Nanobody variants against a Kitasatospora anti-sigma factor antagonist

The starting design was a 115-residue nanobody that lay across a helix end, a strand and neighbouring loops of an anti-sigma factor antagonist from an unclassified Kitasatospora. All structures and outcomes here were computed, not measured.

Target sequence: MTGRASTGGLLAVSCSEERDGVVVCTVNGALDVQTAETLQGALRPRLAATPPPEVLAVDLRGVGFCDSTGLNALLLLRSEAERAGTSLRLAGVRPRVWRVLDTTETATMFAVHARAADIRPARTRSGAG

Starting nanobody: EVQLVESGGGLVQAGESLRLSCAASGSLSNVLREGWYRQPPGKQREGVAAILRNGRLVYAESVKGRFAISKANAKNTVYLQMNSLRPEDTAVYYCKVLMRGDAYWGQGTQVTVSS

Numbering is sequential along each chain. In CDR1, Leu32 rested against target Glu82, Gly85 and Ser87, while Arg33 hydrogen-bonded to the target backbone at Pro52, Pro53 and Gly85. Target Glu54 was held by framework Tyr37 and by Lys96 and Leu98 of CDR3. Target Glu82 formed salt bridges with Arg53 of CDR2 and Arg100 of CDR3.

Variant 1. The R53N variant's predicted affinity stayed about level with the running best, and the replacement was not kept. Asn53 exchanged the salt bridge to target Glu82 for a hydrogen bond to that residue's backbone, suggesting that the charge pair was replaceable.

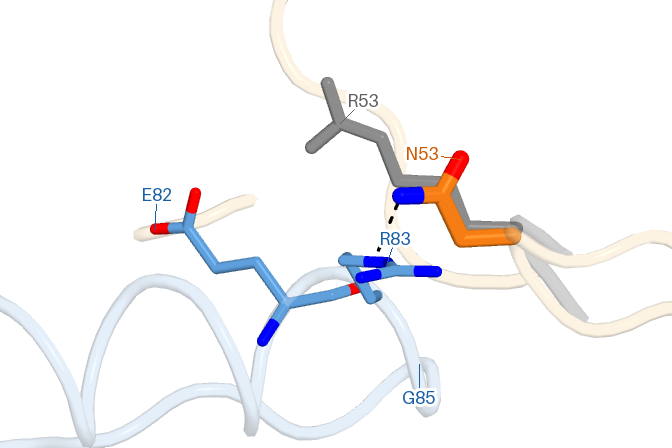
R53N near target Glu82 and Arg83, with the old side chain gray, the new one orange and target residues blue. Throughout, dashed lines are the polar contacts of just the one model drawn; a bond that most other predictions lack is treated as absent in the text.

Variant 2. The L32F/L98A variant was predicted to bind far worse. It could not be placed reliably, so its contacts were unknown. Phenylalanine may have crowded the site beside target Gly85, or alanine may have left a gap against target Glu54.

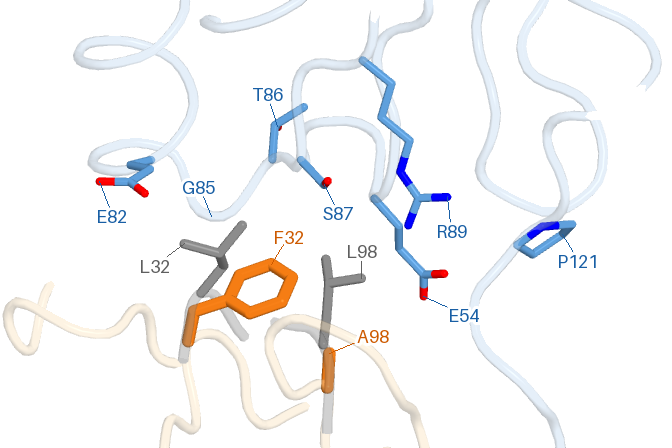
L32F and L98A with target Glu54, Glu82, Gly85 and Ser87.

Variant 3. Following L32H and K96R, computed affinity fell sharply, and no dependable binding mode emerged. Histidine put a polar ring in leucine's place. Arginine kept the charge that had paired with target Glu54 but changed its reach and shape. Either could have been responsible.

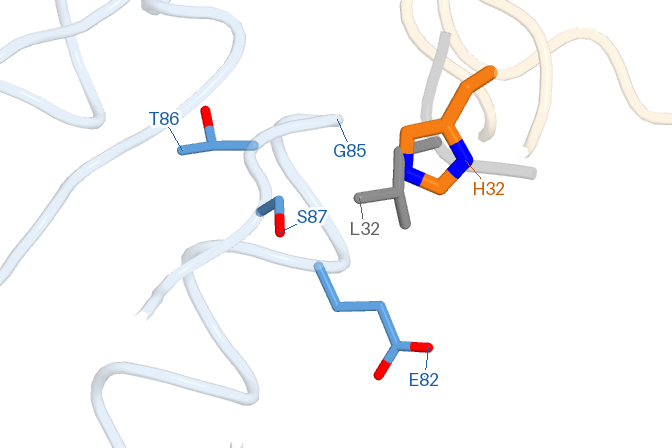
L32H beside target Glu82, Gly85 and Ser87.

Variant 4. K96I/R100F against the running best gave a large predicted advantage to the running best. The variant's position on the target was uncertain. Two hydrophobic side chains had displaced the positive partners of target Glu54 and Glu82, perhaps leaving those acids uncompensated.

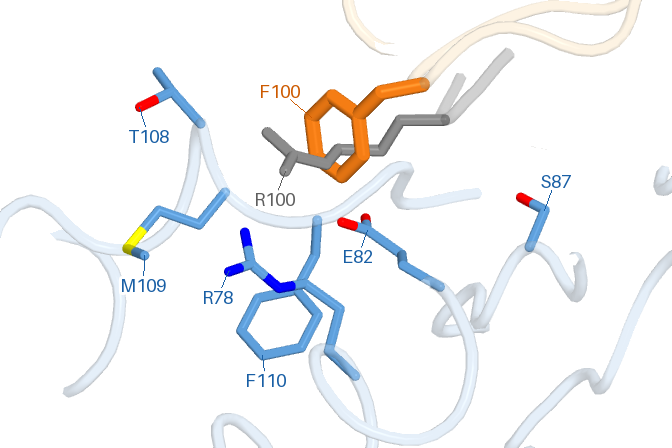
R100F, overlaid on the earlier pose, near target Arg78, Glu82 and Ser87.

Variant 5. Following K96W and Y104D, the nanobody was expected to bind much less tightly, and it lacked a credible pose. Tryptophan could not replace the salt bridge to target Glu54. Tyr104 in CDR3 had only grazed target Arg123, making position 96 the likelier cause.

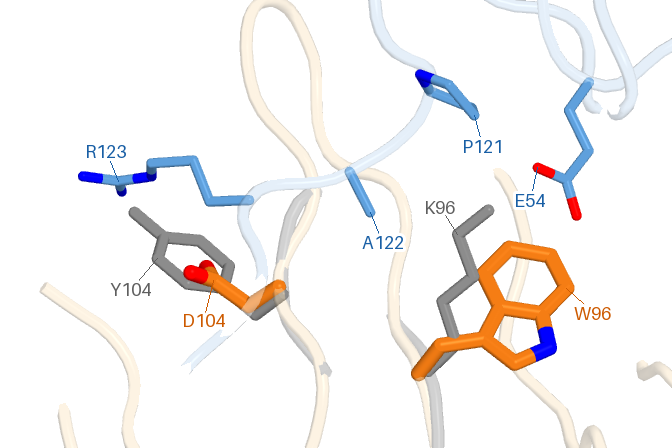
K96W and Y104D, overlaid on the earlier pose, with target Glu54 and Arg123.

Variant 6. R100K with Y104P yielded a far looser binder in the model, with no settled placement. Lysine preserved the charge facing target Glu82, so suspicion fell on the proline, which may have distorted the base of CDR3.

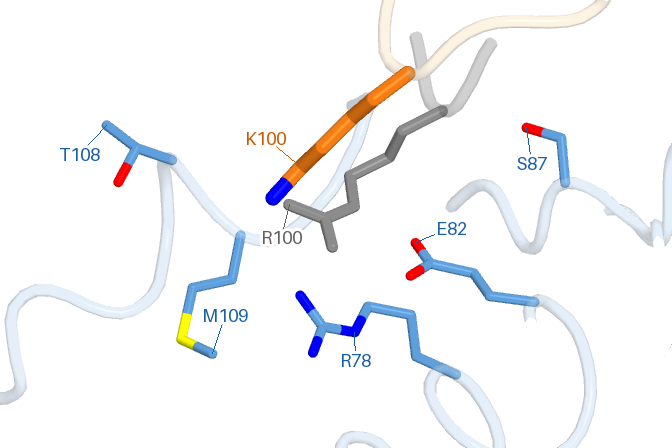
R100K, overlaid on the earlier pose, near target Arg78 and Glu82.

Variant 7. The R100G/Y104F variant's computed affinity roughly matched the running best, which was retained. The pose shifted, Gly100 only brushed target Ser87, and both salt bridges to target Glu82 disappeared. Binder Phe104 and Asp102 met target Arg125 instead. Arg100 thus seemed dispensable, possibly because losing it also relieved repulsion from target Arg78.

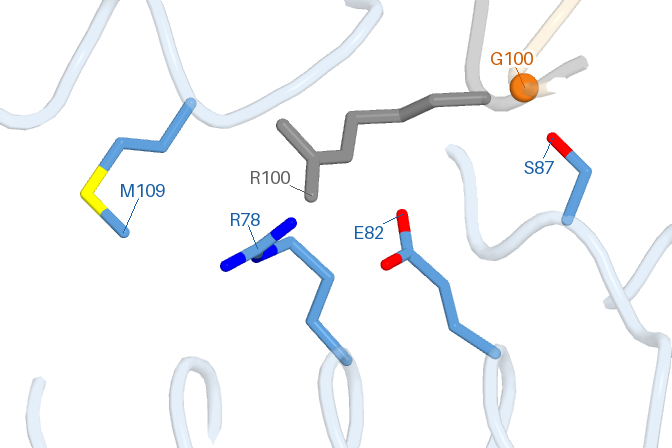
R100G with target Arg78, Glu82 and Ser87.

Variant 8. The L98T/D102W variant bound far worse by prediction, and its orientation was unresolved. Threonine shortened the side chain lying against target Glu54, and tryptophan removed a CDR3 salt bridge to target Arg123. The two effects could not be separated.

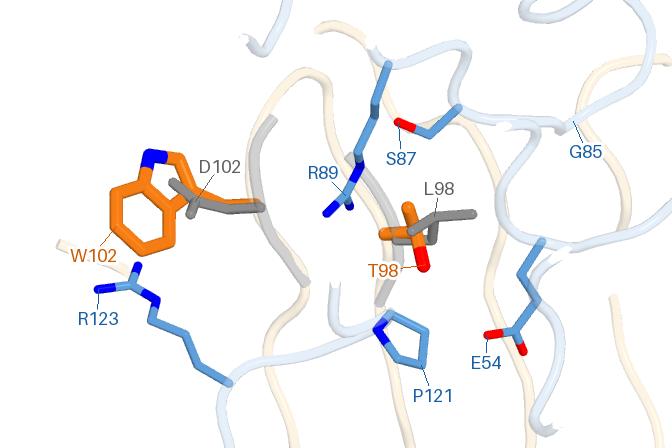
L98T and D102W, overlaid on the earlier pose, with target Glu54 and Arg123.

Variant 9. Following V58Y and A103D, predicted affinity increased, and this became the running best. In CDR2, Val58 had hardly reached target Pro51, whereas Tyr58 lay along Thr50, Pro51 and Pro52. Asp103 in CDR3 largely gave up alanine's contact with target Ala122, and binder Leu98 gained target Ser87. Aromatic rings stack well against prolines, so tyrosine was the more plausible contributor.

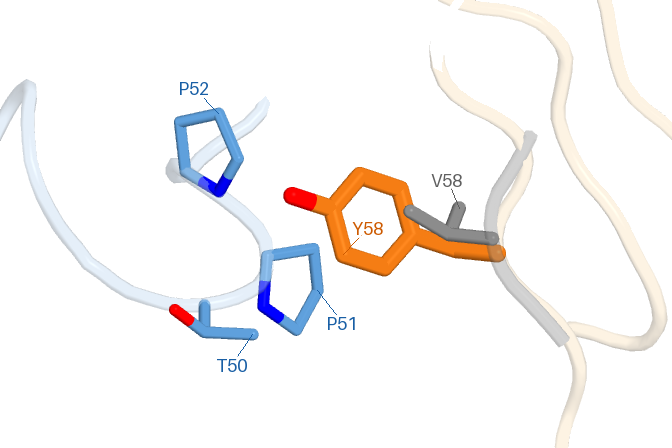
V58Y beside target Thr50, Pro51 and Pro52.

Variant 10. R53Q/G101W against the running best gave the computed advantage to the running best. Gln53 traded the salt bridge with target Glu82 for a hydrogen bond to the Arg83 backbone, which binder Asn54 also engaged. In CDR3, Trp101 covered target Thr108 through Ala111, where glycine had made little contact. These added contacts did not explain the decline.

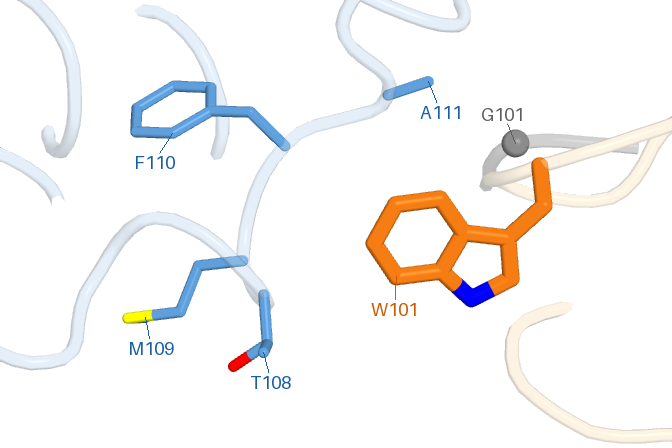
G101W with target Thr108, Met109, Phe110 and Ala111.

Variant 11. Following L32Y, the nanobody was predicted to bind far less tightly, and no trustworthy pose remained. This replacement came alone, so it implicated position 32 directly. The space against target Glu82, Gly85 and Ser87 apparently suited a compact aliphatic side chain better than a large ring.

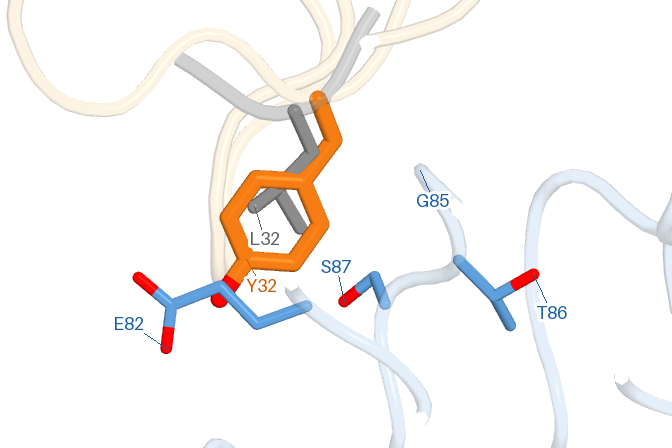
L32Y beside target Glu82, Gly85 and Ser87.

Variant 12. R33P with L98I yielded a much weaker predicted binder that could not be positioned with confidence. Proline could not supply arginine's hydrogen bonds to the target backbone and may have bent CDR1. Isoleucine also altered the branching that had rested on target Glu54 and Ser87.

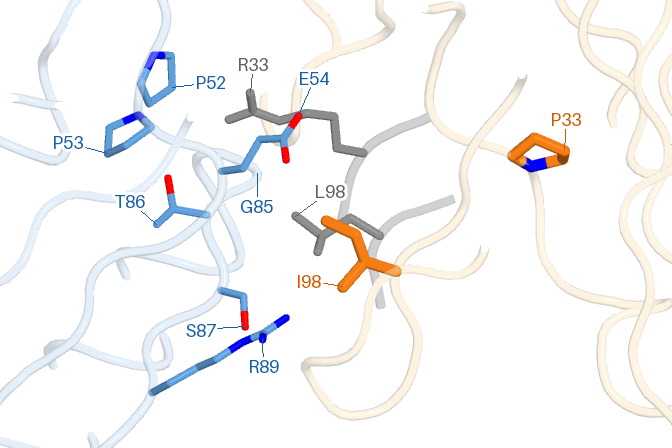
R33P and L98I, overlaid on the earlier pose, with target Pro52, Pro53, Glu54 and Gly85.

Variant 13. The M99K/G101F variant's modelled affinity rose above the running best, and both replacements were carried forward. Lys99 in CDR3, like the methionine before it, scarcely met the target. Phe101 settled against target Met109, Phe110 and Ala111, a hydrophobic patch that plausibly suited its ring. Binder Asp103 gained a salt bridge to target Arg120, although Lys96 came near that same positive charge and Leu98 lost target Ser87.

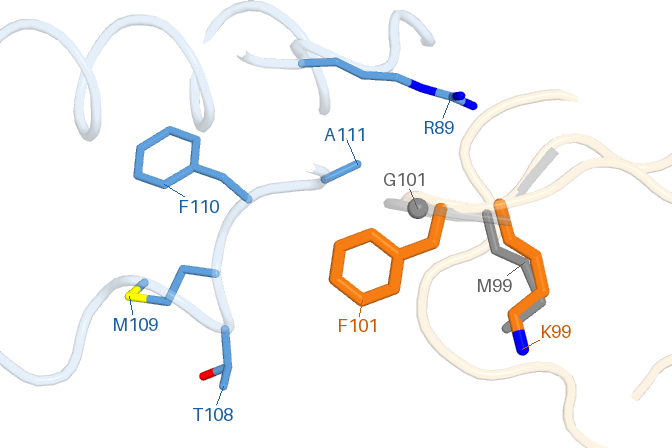
G101F and M99K with target Arg89, Met109, Phe110 and Ala111.

Variant 14. The L52M variant was predicted to bind better and became the running best. In CDR2, methionine kept leucine's contacts with target Pro52 and Gly85 and added Ala84, perhaps because its flexible chain fitted further between loop and helix. Binder Arg33 and Arg53 gained contact with target Gly85 and Arg83, respectively, while Phe101 lost target Met109.

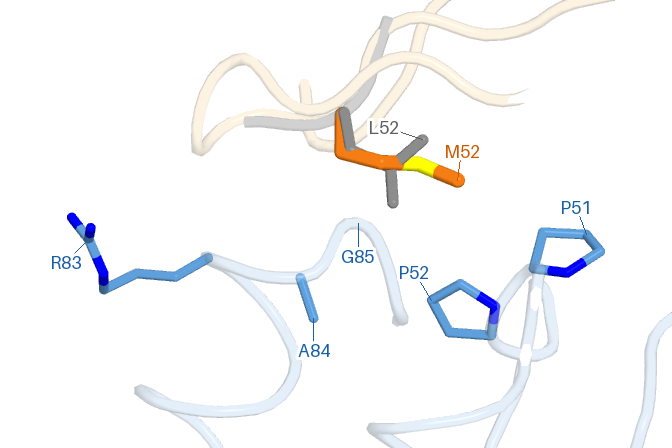
L52M with target Pro52, Ala84 and Gly85.

Variant 15. Following L32Q and D103F, computed affinity dropped steeply, leaving no reliable model of the complex. Glutamine made position 32 polar. Phenylalanine removed the salt bridge to target Arg120, though also a like-charge approach to target Glu54. Earlier results at position 32 cast suspicion on the glutamine without clearing the phenylalanine.

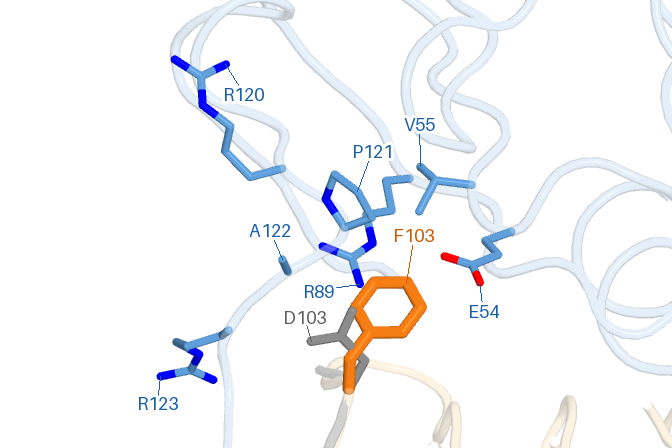
D103F near target Glu54 and Arg120.

Variant 16. R53K/R100P against the running best gave the predicted advantage to the variant, which was adopted. Both salt bridges to target Glu82 were lost, yet Lys53 still lay against target Glu82 and Arg83. Pro100 kept the Glu82 contact and the backbone hydrogen bond to target Ser87, and binder Phe101 regained target Met109. Proline may have helped by stiffening CDR3 and ending the repulsion from target Arg78.

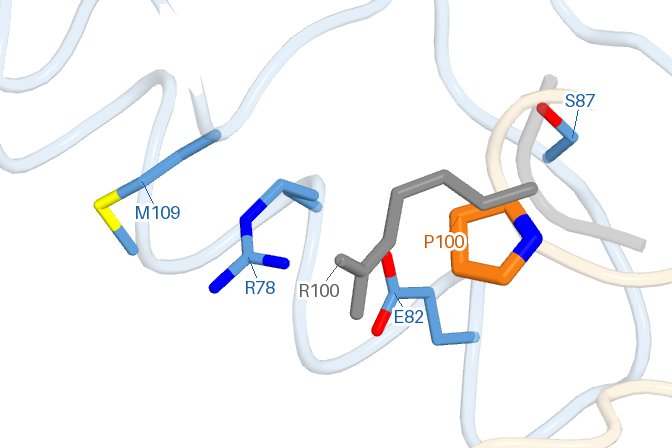
R100P with target Arg78, Glu82, Ser87 and Met109.

Variant 17. Following M52A and Y58V, the nanobody was expected to bind much less tightly. Ala52 only skimmed target Ala84, and Val58 kept just Pro51 of the target's Thr50–Pro52 stretch. The pose shifted, and binder Lys53 and Asn54 lost contacts at the target's helix end. The two larger side chains together appeared to have anchored CDR2.

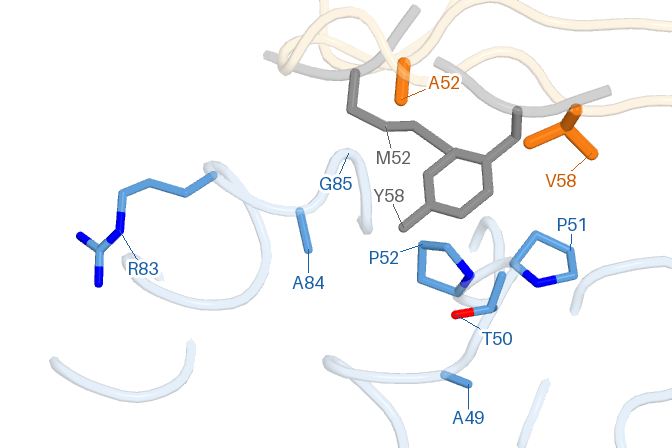
M52A and Y58V with target Thr50, Pro51, Pro52 and Ala84.

The best design overall was variant 16, carrying L52M, R53K, V58Y, M99K, R100P, G101F and A103D. It had a confidently modelled interface and was predicted to bind far better than the start.

Final nanobody: EVQLVESGGGLVQAGESLRLSCAASGSLSNVLREGWYRQPPGKQREGVAAIMKNGRLYYAESVKGRFAISKANAKNTVYLQMNSLRPEDTAVYYCKVLKPFDDYWGQGTQVTVSS

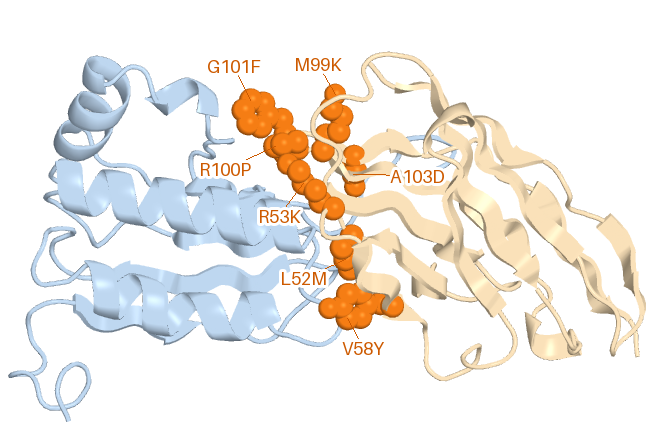
The final complex, with the target pale blue, the binder pale orange and the changed side chains as orange spheres.

The predictions favored keeping binder Leu32 against target Gly85, Arg33 bonded to the target backbone, and Tyr37, Lys96 and Leu98 around target Glu54. Beyond this core, they favored methionine at 52 near target Ala84, tyrosine at 58 along the target's prolines, and phenylalanine at 101 on target Met109–Ala111. Asp103 supplied a partner for target Arg120, and close contact from Lys53 and Pro100 sufficed at target Glu82 without salt bridges. Of the retained replacements, only L52M was tested alone. The changes to avoid were rings or polar groups at 32 and shrinking 52 and 58 together. Replacements at 33, 96 and 98 also fared badly, though each was tried only alongside another change.